# Side-chain swaps in a nanobody against a YjbQ family protein

The site on this target, a YjbQ family protein from Spirochaetota, mixes acidic, basic and hydrophobic side chains across loops, a strand and helices. A binder has to cover the greasy parts without stranding a charge or a polar group away from water. All structures and outcomes here were computed rather than measured, so any effect on binding is a fallible prediction.

Target sequence, possibly one domain of the protein: MTKISINTLKNENIIDITDKVNEEIAKNKMTEGEIFLYLPHTTCALVVTEKTDSAYKYDFLKASKEMVKNYAFKHVGGNGEAHFKAAVFGTSRNLIVSNGKLLLGEWQGIFLVEFDGPRNREIMIKFRA

Starting nanobody: EVQLLESGGGLVQPGGSLRLSCAASGRTSGITDMAWFRQAPGKERELVSEIFPKDYTRYADSVKGRFTISRDNSKNTLYLQMNSLKPEDTAVYYCNAEARIRGSDRYYWGQGTLVTVSS

The two are predicted to dock like this:
């Protein structure tokens, strides 16, 4: 099992990690199999979504805020909406490796979504041939 | 390969205005979104405002209604109009650009410009 470390720079952001994951696949020398990605965090998420339109980054972030705008969270730490959004979007993904890289559709990338940054985020990776 | 140069900082009284500029040069065709961050003495760098493709914008709560981010793509220049300035706006202001190069995100920073709001 290996990990990727990312320093997020903004309170909320969506960061393409596809190349970083493919680099770890190459280091592992996996050509075919499965990869399990896991965030040991409660305020960021992993998503597979559209990668080609940079304006979609704005849509994703704004829609996520609109999803919770009418609820006053009671969480003592003050970041209850970040915990909720991370849980909704999910903190793990199981993906296919083929020909030495992630098997993704033409429009897909794998993204780290930050809801409570800036922070150091770790992405745990388990390979299953 | 993207260089960012901020200008327009200075000393201003509370309630005053400043306009910051950030000129981008180099391989600017890959730039997707640009932002202003600021860092006050002894504090962490924080996002002030961001402009996305098609000129959608977002702002930190502390500056909404007072600051306006914009850009001129023909000049590769980002602007921040700062009105109704307060002492708590005192900081070094940094320009940031995110660029998509070969399917990877790249981040570029300027050197910063100092804004001082003091009576």
């Amino acid at each position: 099992m290996t990990k990727i470390s990312i320093n997020t720079l903004k309170n909320e952001n969506i960061i393409d990690i596809t190349d970083k994951v493919n680099e770890e696949i190459a280091k592992n020398k996996m050509t075919e199999g499965e990869i399990f990605l896991y965030l040991p965090h409660t305020t960021c998420a992993l998503v597979v979504t559209e990668k080609t339109d940079s304006a979609y980054k704005y849509d994703f972030l704004k829609a996520s805020k609109e999803m919770v705008k009418n609820y006053a969270f009671k969480h003592v730490g003050g970041n209850g909406e970040a915990h909720f959004k991370a849980a909704v979007f999910g903190t793990s993904r199981n993906l296919i490796v083929s020909n030495g890289k992630l098997l993704l559709g033409e429009w897909q990338g794998i993204f780290l979504v930050e809801f409570d940054g800036p922070r150091n985020r770790e992405i745990m990776i388990k390979f299953r041939a | 390969e993207v260089q960012l140069l901020e200008s327009g900082g200075g000393l201003v009284q509370p309630g005053g205005s400043l306009r910051l500029s950030c000129a981008a040069s180099g391989r600017t065709s890959g730039i997707t979104d640009m932002a202003w961050f600021r860092q006050a003495p002894g504090k962490e760098r924080e996002l002030v405002s961001e402009i996305f493709p098609k000129d959608y914008t977002r702002y930190a709560d502390s500056v909404k209604g007072r600051f306006t981010i914009s850009r001129d793509n023909s000049k590769n220049t980002l602007y921040l109009q700062m009105n109704s300035l307060k002492p708590e706006d005192t900081a070094v202001y940094y320009c940031n650009a995110e660029a998509r190069i070969r399917g990877s995100d790249r981040y570029y920073w300027g050197q910063g410009t100092l804004v001082t709001v003091s009576s």

Numbering runs sequentially along each chain, not by an antibody scheme. Every swap was made in the nanobody, on the current lead, meaning the best design up to that point.

## Trial 1: E98D and G103T

E98D with G103T ranked far worse than the starting design. In CDR3, Glu98 had formed a salt bridge with target Lys57, while Gly103 had grazed target Asp16 and Asp19. The variant could not be placed reliably on the target. The shorter aspartate may have fallen short of the lysine, or the branched threonine may have crowded the loop.

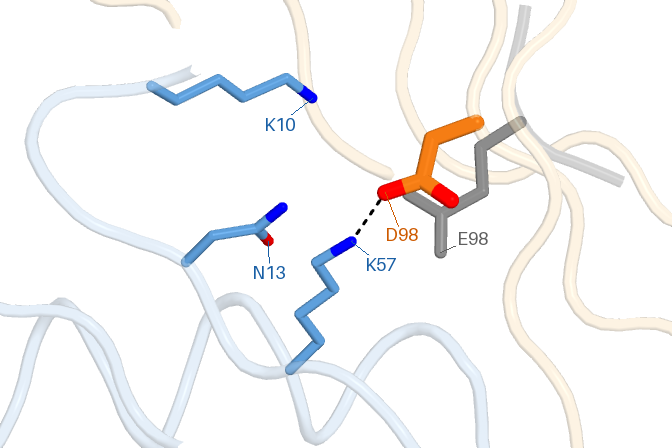
E98D near target Lys10, Asn13 and Lys57, with the old side chain in gray, the new one in orange and target residues in blue. Throughout, dashed lines are the polar contacts of just the one model drawn; some don't hold up in repeat predictions, and the text doesn't count them.

## Trial 2: T57V and S104K

T57V and S104K left the ranking about level and were not kept. CDR2 position 57 only brushed target Tyr58 before and after, as CDR3 position 104 did target Asp19. The new lysine formed no salt bridge despite the nearby acid.

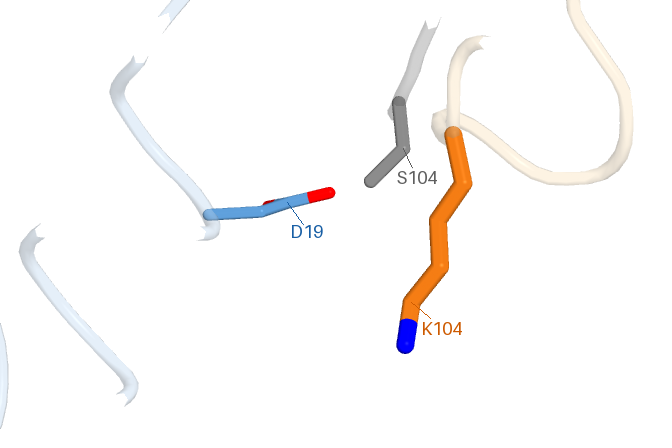
S104K beside target Asp19.

## Trial 3: E50Y and D105N

The pairing of E50Y and D105N was computed to be strongly unfavorable. Glu50 in CDR2 had lain against target Lys10 in a salt bridge, and Asp105 in CDR3 had hydrogen-bonded to the backbone of target Asp16. No dependable binding geometry emerged. Both swaps removed a negative charge, and tyrosine could not have replaced the ion pair.

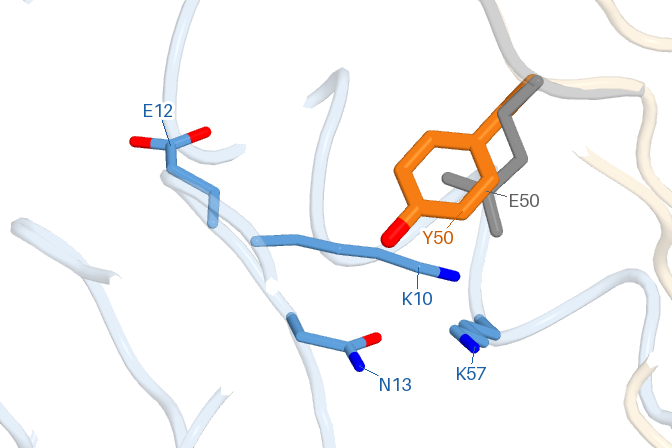
E50Y laid onto the earlier design's pose, with target Lys10, Glu12, Asn13 and Lys57.

## Trial 4: Y56I and G103N

With Y56I and G103N, the design ranked much worse. Tyr56 in CDR2 had rested against Tyr58 on a target helix, and Gly103 had skimmed target Asp16 and Asp19. The modelled complex was too uncertain to show whether losing the ring or enlarging the glycine mattered more.

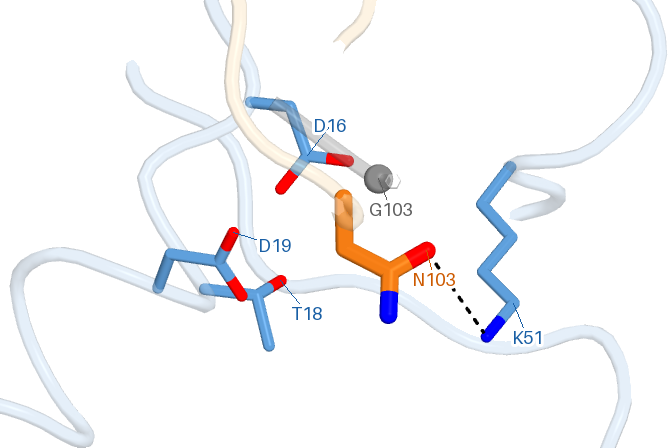
G103N near target Asp16, Thr18, Asp19 and Lys51.

## Trial 5: Y56F and R58G

Y56F plus R58G ranked about the same, so the starting design remained the current lead. Phe56 still met target Tyr58, suggesting that this contact did not need the hydroxyl. Glycine at CDR2 position 58 gave up the arginine's hydrogen bond to the target Glu12 backbone, but also removed a positive charge close to target Lys10. Binder Phe37 and Phe52 lost contact with target Lys10 and Lys57, respectively. Gains and losses may have cancelled.

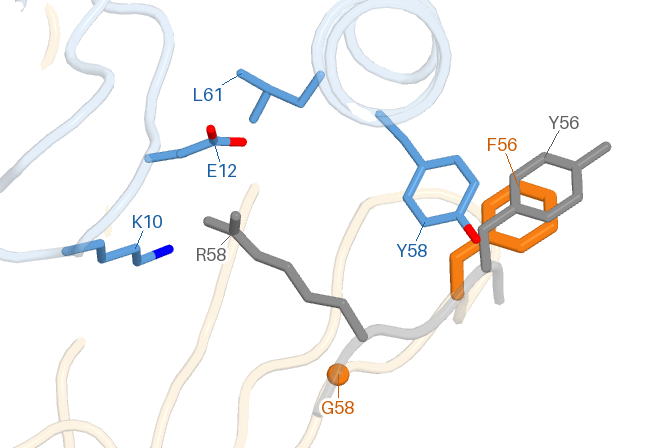
R58G and Y56F with target Lys10, Glu12, Tyr58 and Leu61.

## Trial 6: D33Y and E50D

D33Y together with E50D ranked far worse. Asp33 in CDR1 had bridged target Lys10 and Lys57, and Glu50 had also paired with Lys10. The variant had no trustworthy placement. Removing one acid and shortening the other plausibly left those lysines poorly compensated.

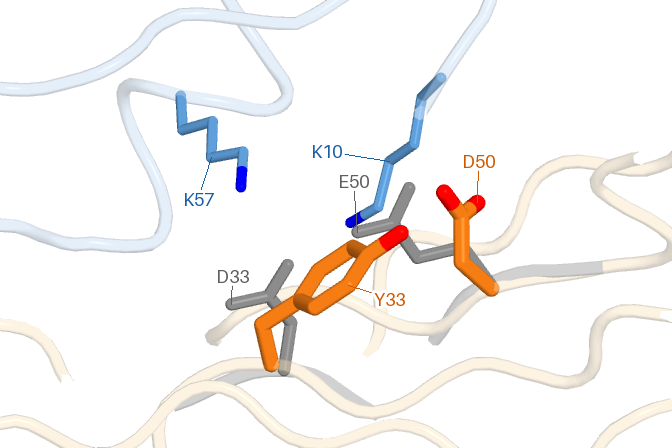
D33Y and E50D laid onto the earlier design's pose, with target Lys10 and Lys57.

## Trial 7: F52R and Y107K

Combining F52R and Y107K was computed to be highly unfavorable. Phe52 in CDR2 had nestled against target Lys57 and Tyr58, and Tyr107 in CDR3 had covered target Leu9. Where the variant would sit was unclear. Trading aromatic rings for positive charges probably suited neither the leucine nor the nearby lysine.

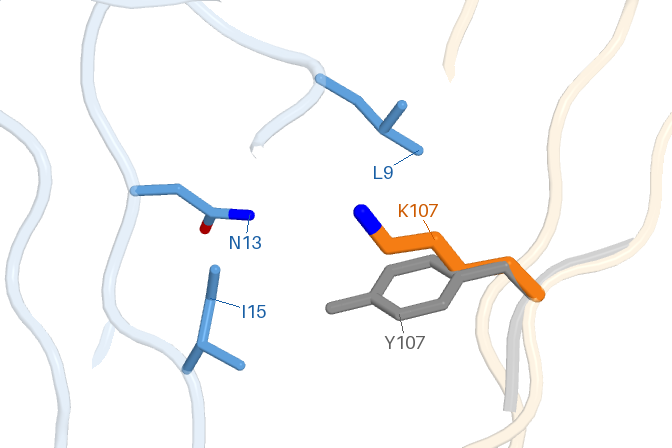
Y107K laid onto the earlier design's pose, with target Leu9, Asn13 and Ile15.

## Trial 8: T32Y and Y56S

T32Y and Y56S ranked well below the current lead. Thr32 in CDR1 had sat against target Ser54, and Tyr56 against target Tyr58. No convincing complex was predicted. Tyrosine may have been too bulky for the first spot, or serine too small for the second.

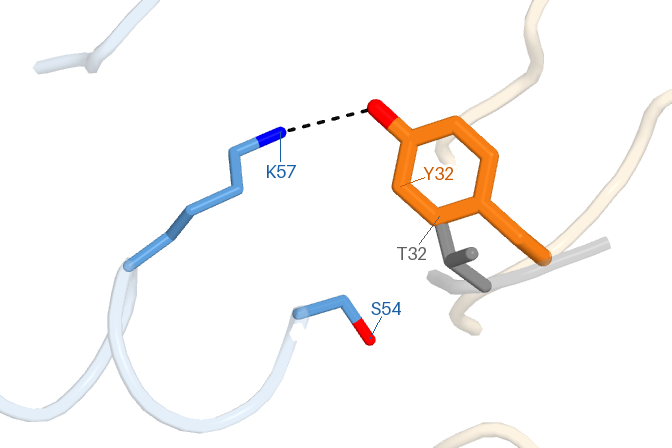
T32Y near target Ser54 and Lys57.

## Trial 9: Y56P and R100N

The design carrying Y56P and R100N ranked far worse. Tyr56 had supplied a ring against target Tyr58, whereas Arg100 in CDR3 had only grazed target Asp16 and Lys51. The new arrangement was unresolved, though proline's backbone constraint and loss of aromatic surface made it a plausible culprit.

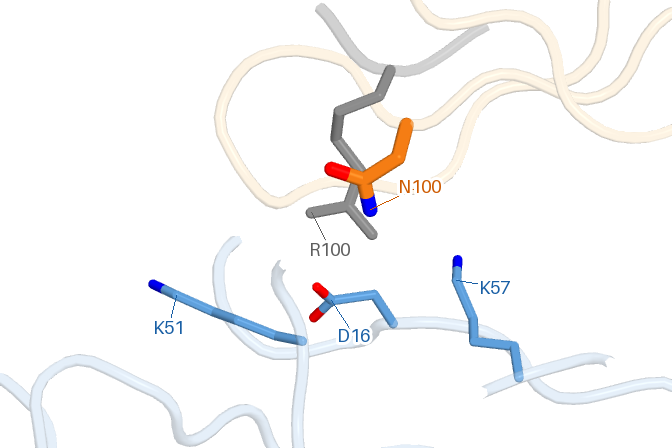
R100N near target Asp16, Lys51 and Lys57.

## Trial 10: S104A and D105T

S104A with D105T ranked better and became the current lead. Ala104 settled against target Asp19, which the serine had hardly reached. Thr105 kept the hydrogen bond to the target Asp16 backbone, added a backbone-to-backbone bond there and leaned on target Ile15. Binder Gly103 gained backbone bonds with target Thr18 and Asp19, and binder Arg58 no longer crowded target Lys10.

Threonine favors extended backbones and offers a methyl group, while aspartate brings a negative charge to an already acidic stretch. That could explain the closer fit, although the two swaps were not separated.

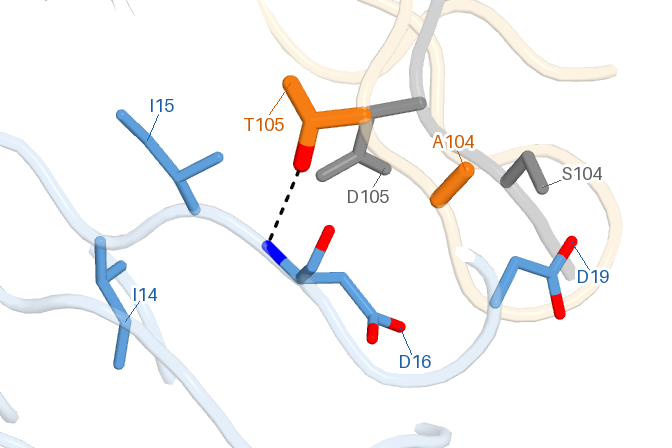
D105T and S104A with target Ile14, Ile15, Asp16 and Asp19.

## Trial 11: Y56L and T105D

Y56L and T105D ranked worse than the new lead. Leu56 still touched target Tyr58, but the restored Asp105 lost the threonine's hydrogen bonds and made only glancing contact with target Ile15 and Asp16. Binder Thr32, Phe37 and Glu98 also lost contacts with target Ser54, Leu9 and Asn13, respectively. This fitted a preference for threonine at 105, though the leucine may have contributed.

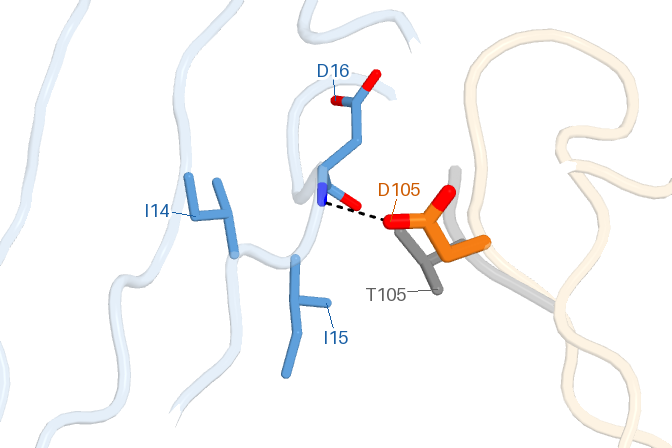
T105D beside target Ile14, Ile15 and Asp16.

## Trial 12: Y56W and R58H

Introducing Y56W and R58H was computed to be very unfavorable. Tyr56 had contacted target Tyr58, and Arg58 had hydrogen-bonded to the target Glu12 backbone. The variant found no reliable fit. Trial 5 had tolerated losing the arginine, so the trouble may have lain in accommodating one of the new rings.

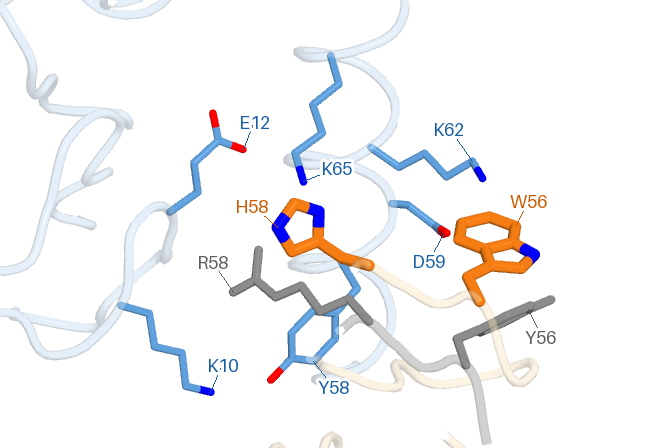
Y56W and R58H with target Lys10, Glu12, Tyr58 and nearby residues.

## Trial 13: Y56H and Y107P

Y56H alongside Y107P ranked far worse. Tyr56 had lain against target Tyr58, while Tyr107 had covered target Leu9 and hydrogen-bonded to target Asn13. The predicted placement was unreliable. Histidine offers less hydrophobic surface, and proline could have both uncovered the leucine and bent CDR3.

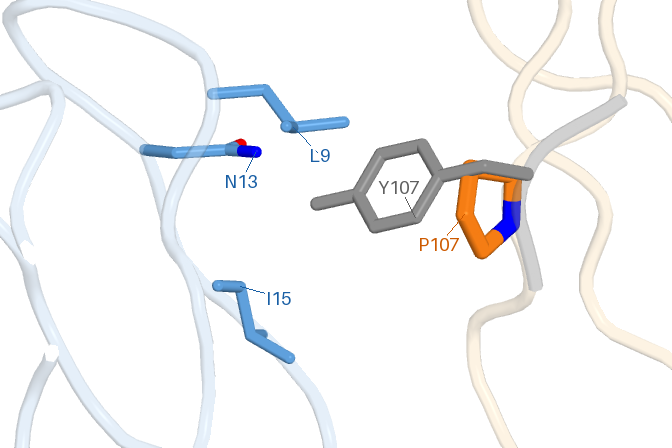
Y107P near target Leu9, Asn13 and Ile15.

## Trial 14: P53S and R100N

P53S and R100N were computed to be favorable, and both were carried forward. In CDR2, Pro53 had touched target Ser54 and Ala55, whereas serine made no lasting contact. Arg100 had by now lain against target Asp16 and bonded to the target Lys51 backbone, but asparagine only brushed Asp16. Binder Arg58 also lost its bond to target Glu12.

These losses did not explain the improvement. The result did point to Y56P as the likelier problem in trial 9, albeit on a different lead.

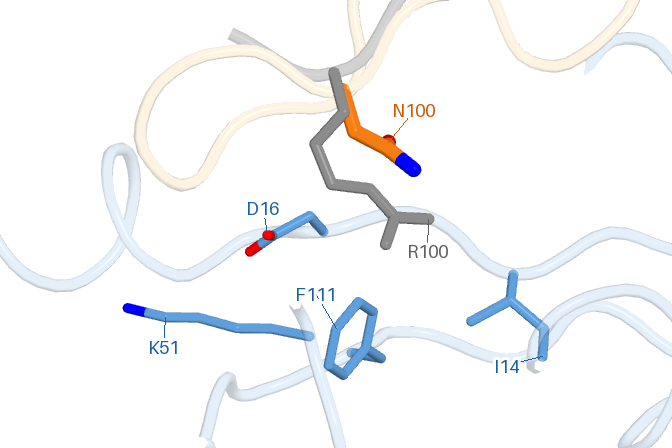
R100N with target Ile14, Asp16, Lys51 and Phe111.

## Trial 15: Y56I and T105F

The ranking was much worse with Y56I and T105F. Ile56 touched target Tyr58 and reached target Ala55. Phe105 kept contact with target Ile15 but lost the hydrogen bonds to Asp16, and binder Gly103 lost its bonds to target Thr18 and Asp19. Binder Tyr107 traded its bond to target Asn13 for one to Asn7, while binder Thr32 and Ser53 gained contacts with target Ser54. The bulky ring may have pried CDR3 away from the target backbone.

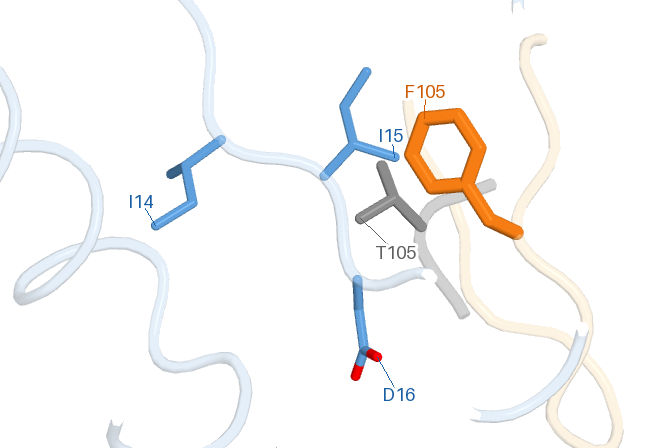
T105F beside target Ile14, Ile15 and Asp16.

## Trial 16: G30A and G103S

G30A with G103S ranked better and took over as the current lead. CDR1 position 30 had no persistent target contact either way. Ser103 kept the backbone bond with target Asp19 and rested against Thr18 instead of bonding to it. Binder Thr32 gained contact with target Asp53 and a backbone hydrogen bond to Ser54, and binder Asp33 closed against target Lys57. Binder Tyr107 lost its bond to target Asn13. Replacing glycines with small side chains may have steadied both loops, but neither swap was tested alone.

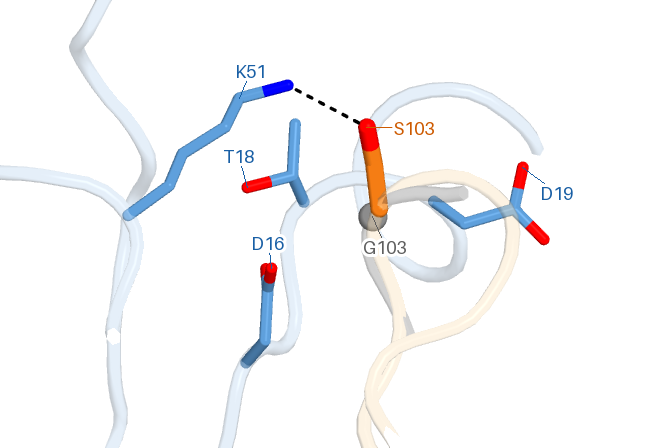
G103S with target Asp16, Thr18, Asp19 and Lys51.

## Trial 17: F52Y and Y56I

F52Y and Y56I were computed to be unfavorable. Phe52 had contacted target Lys57, Tyr58 and Leu61, with a backbone hydrogen bond to Ser54, but tyrosine retained only Tyr58. Ile56 kept its own Tyr58 contact. Binder Thr32 parted from target Asp53, and binder Asn100 lost a hydrogen bond to target Thr52. The added hydroxyl may have fitted poorly against the helix, though the isoleucine could share the blame.

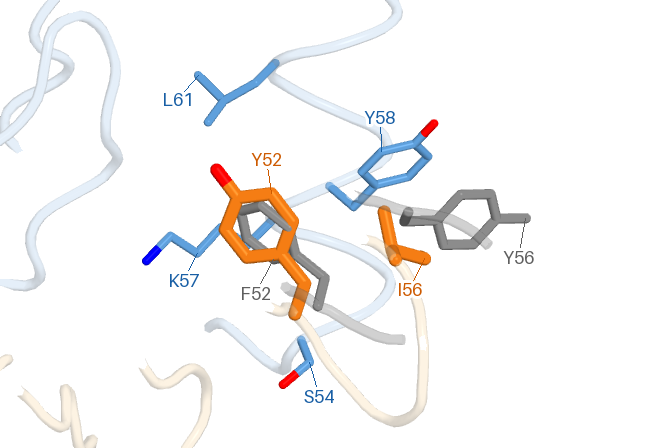
F52Y and Y56I with target Ser54, Lys57, Tyr58 and Leu61.

## Trial 18: E50Y and Y107I

E50Y paired with Y107I ranked worse. Tyr50 lay against target Lys10 without the glutamate's salt bridge, and Ile107 scarcely reached target Leu9, which the tyrosine had covered. Binder Thr32 lost its bond to target Ser54, while binder Asp33 and Phe37 lost packing against target Lys57 and Lys10, respectively. Either the missing charge or the smaller side chain could have loosened the interface.

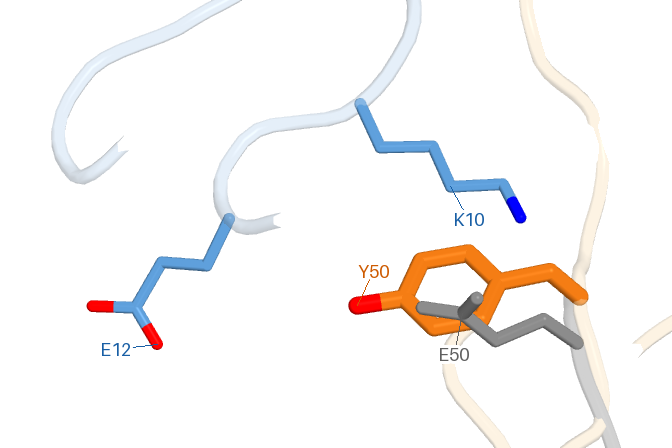
E50Y near target Lys10 and Glu12.

## What this target wants from a binder

The best design came from trial 16 and carried G30A, P53S, R100N, G103S, S104A and D105T. It ranked far better than the start, with a confidently predicted interface.

Final nanobody: EVQLLESGGGLVQPGGSLRLSCAASGRTSAITDMAWFRQAPGKERELVSEIFSKDYTRYADSVKGRFTISRDNSKNTLYLQMNSLKPEDTAVYYCNAEANIRSATRYYWGQGTLVTVSS

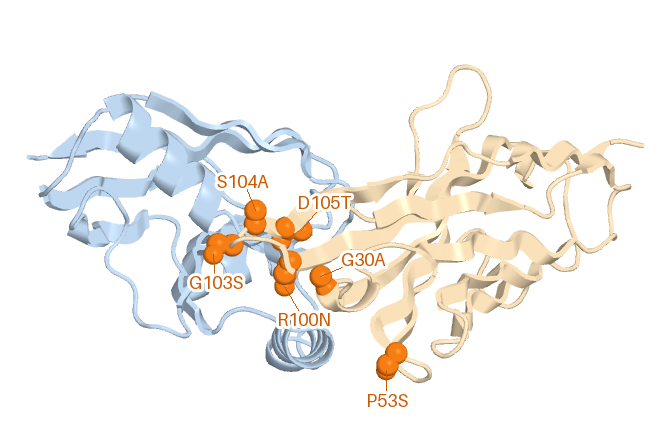
The final complex, with the target in pale blue, the binder in pale orange and side chains that differ from the start as orange spheres.

Because swaps came in pairs, preferences at single positions remain inferences. The predictions favored acids facing target Lys10 and Lys57: binder Asp33 and Glu98 bridged both, and Glu50 paired with Lys10. They also favored hydrophobic cover, with binder Phe52 against target Lys57, Tyr58 and Leu61, and tyrosine or phenylalanine at 56 against Tyr58. Binder Tyr107 and framework Phe37 and Trp109 surrounded target Leu9, while Phe37 and Leu47 flanked Lys10.

Along target Ile15 to Asp19, the predictions favored small, neutral residues that allowed backbone hydrogen bonds, as in binder Ser103, Ala104 and Thr105. Binder Arg106 added a salt bridge to target Asp19, and binder Thr32 and Asn100 hydrogen-bonded to target Ser54 and Thr52, respectively.

The predictions argued against removing or shortening the lysine-facing acids, replacing the rings at 52 and 107, and straying from tyrosine or phenylalanine at 56. They also disfavored anything larger than serine at 103, and an acid or a bulky ring at 105.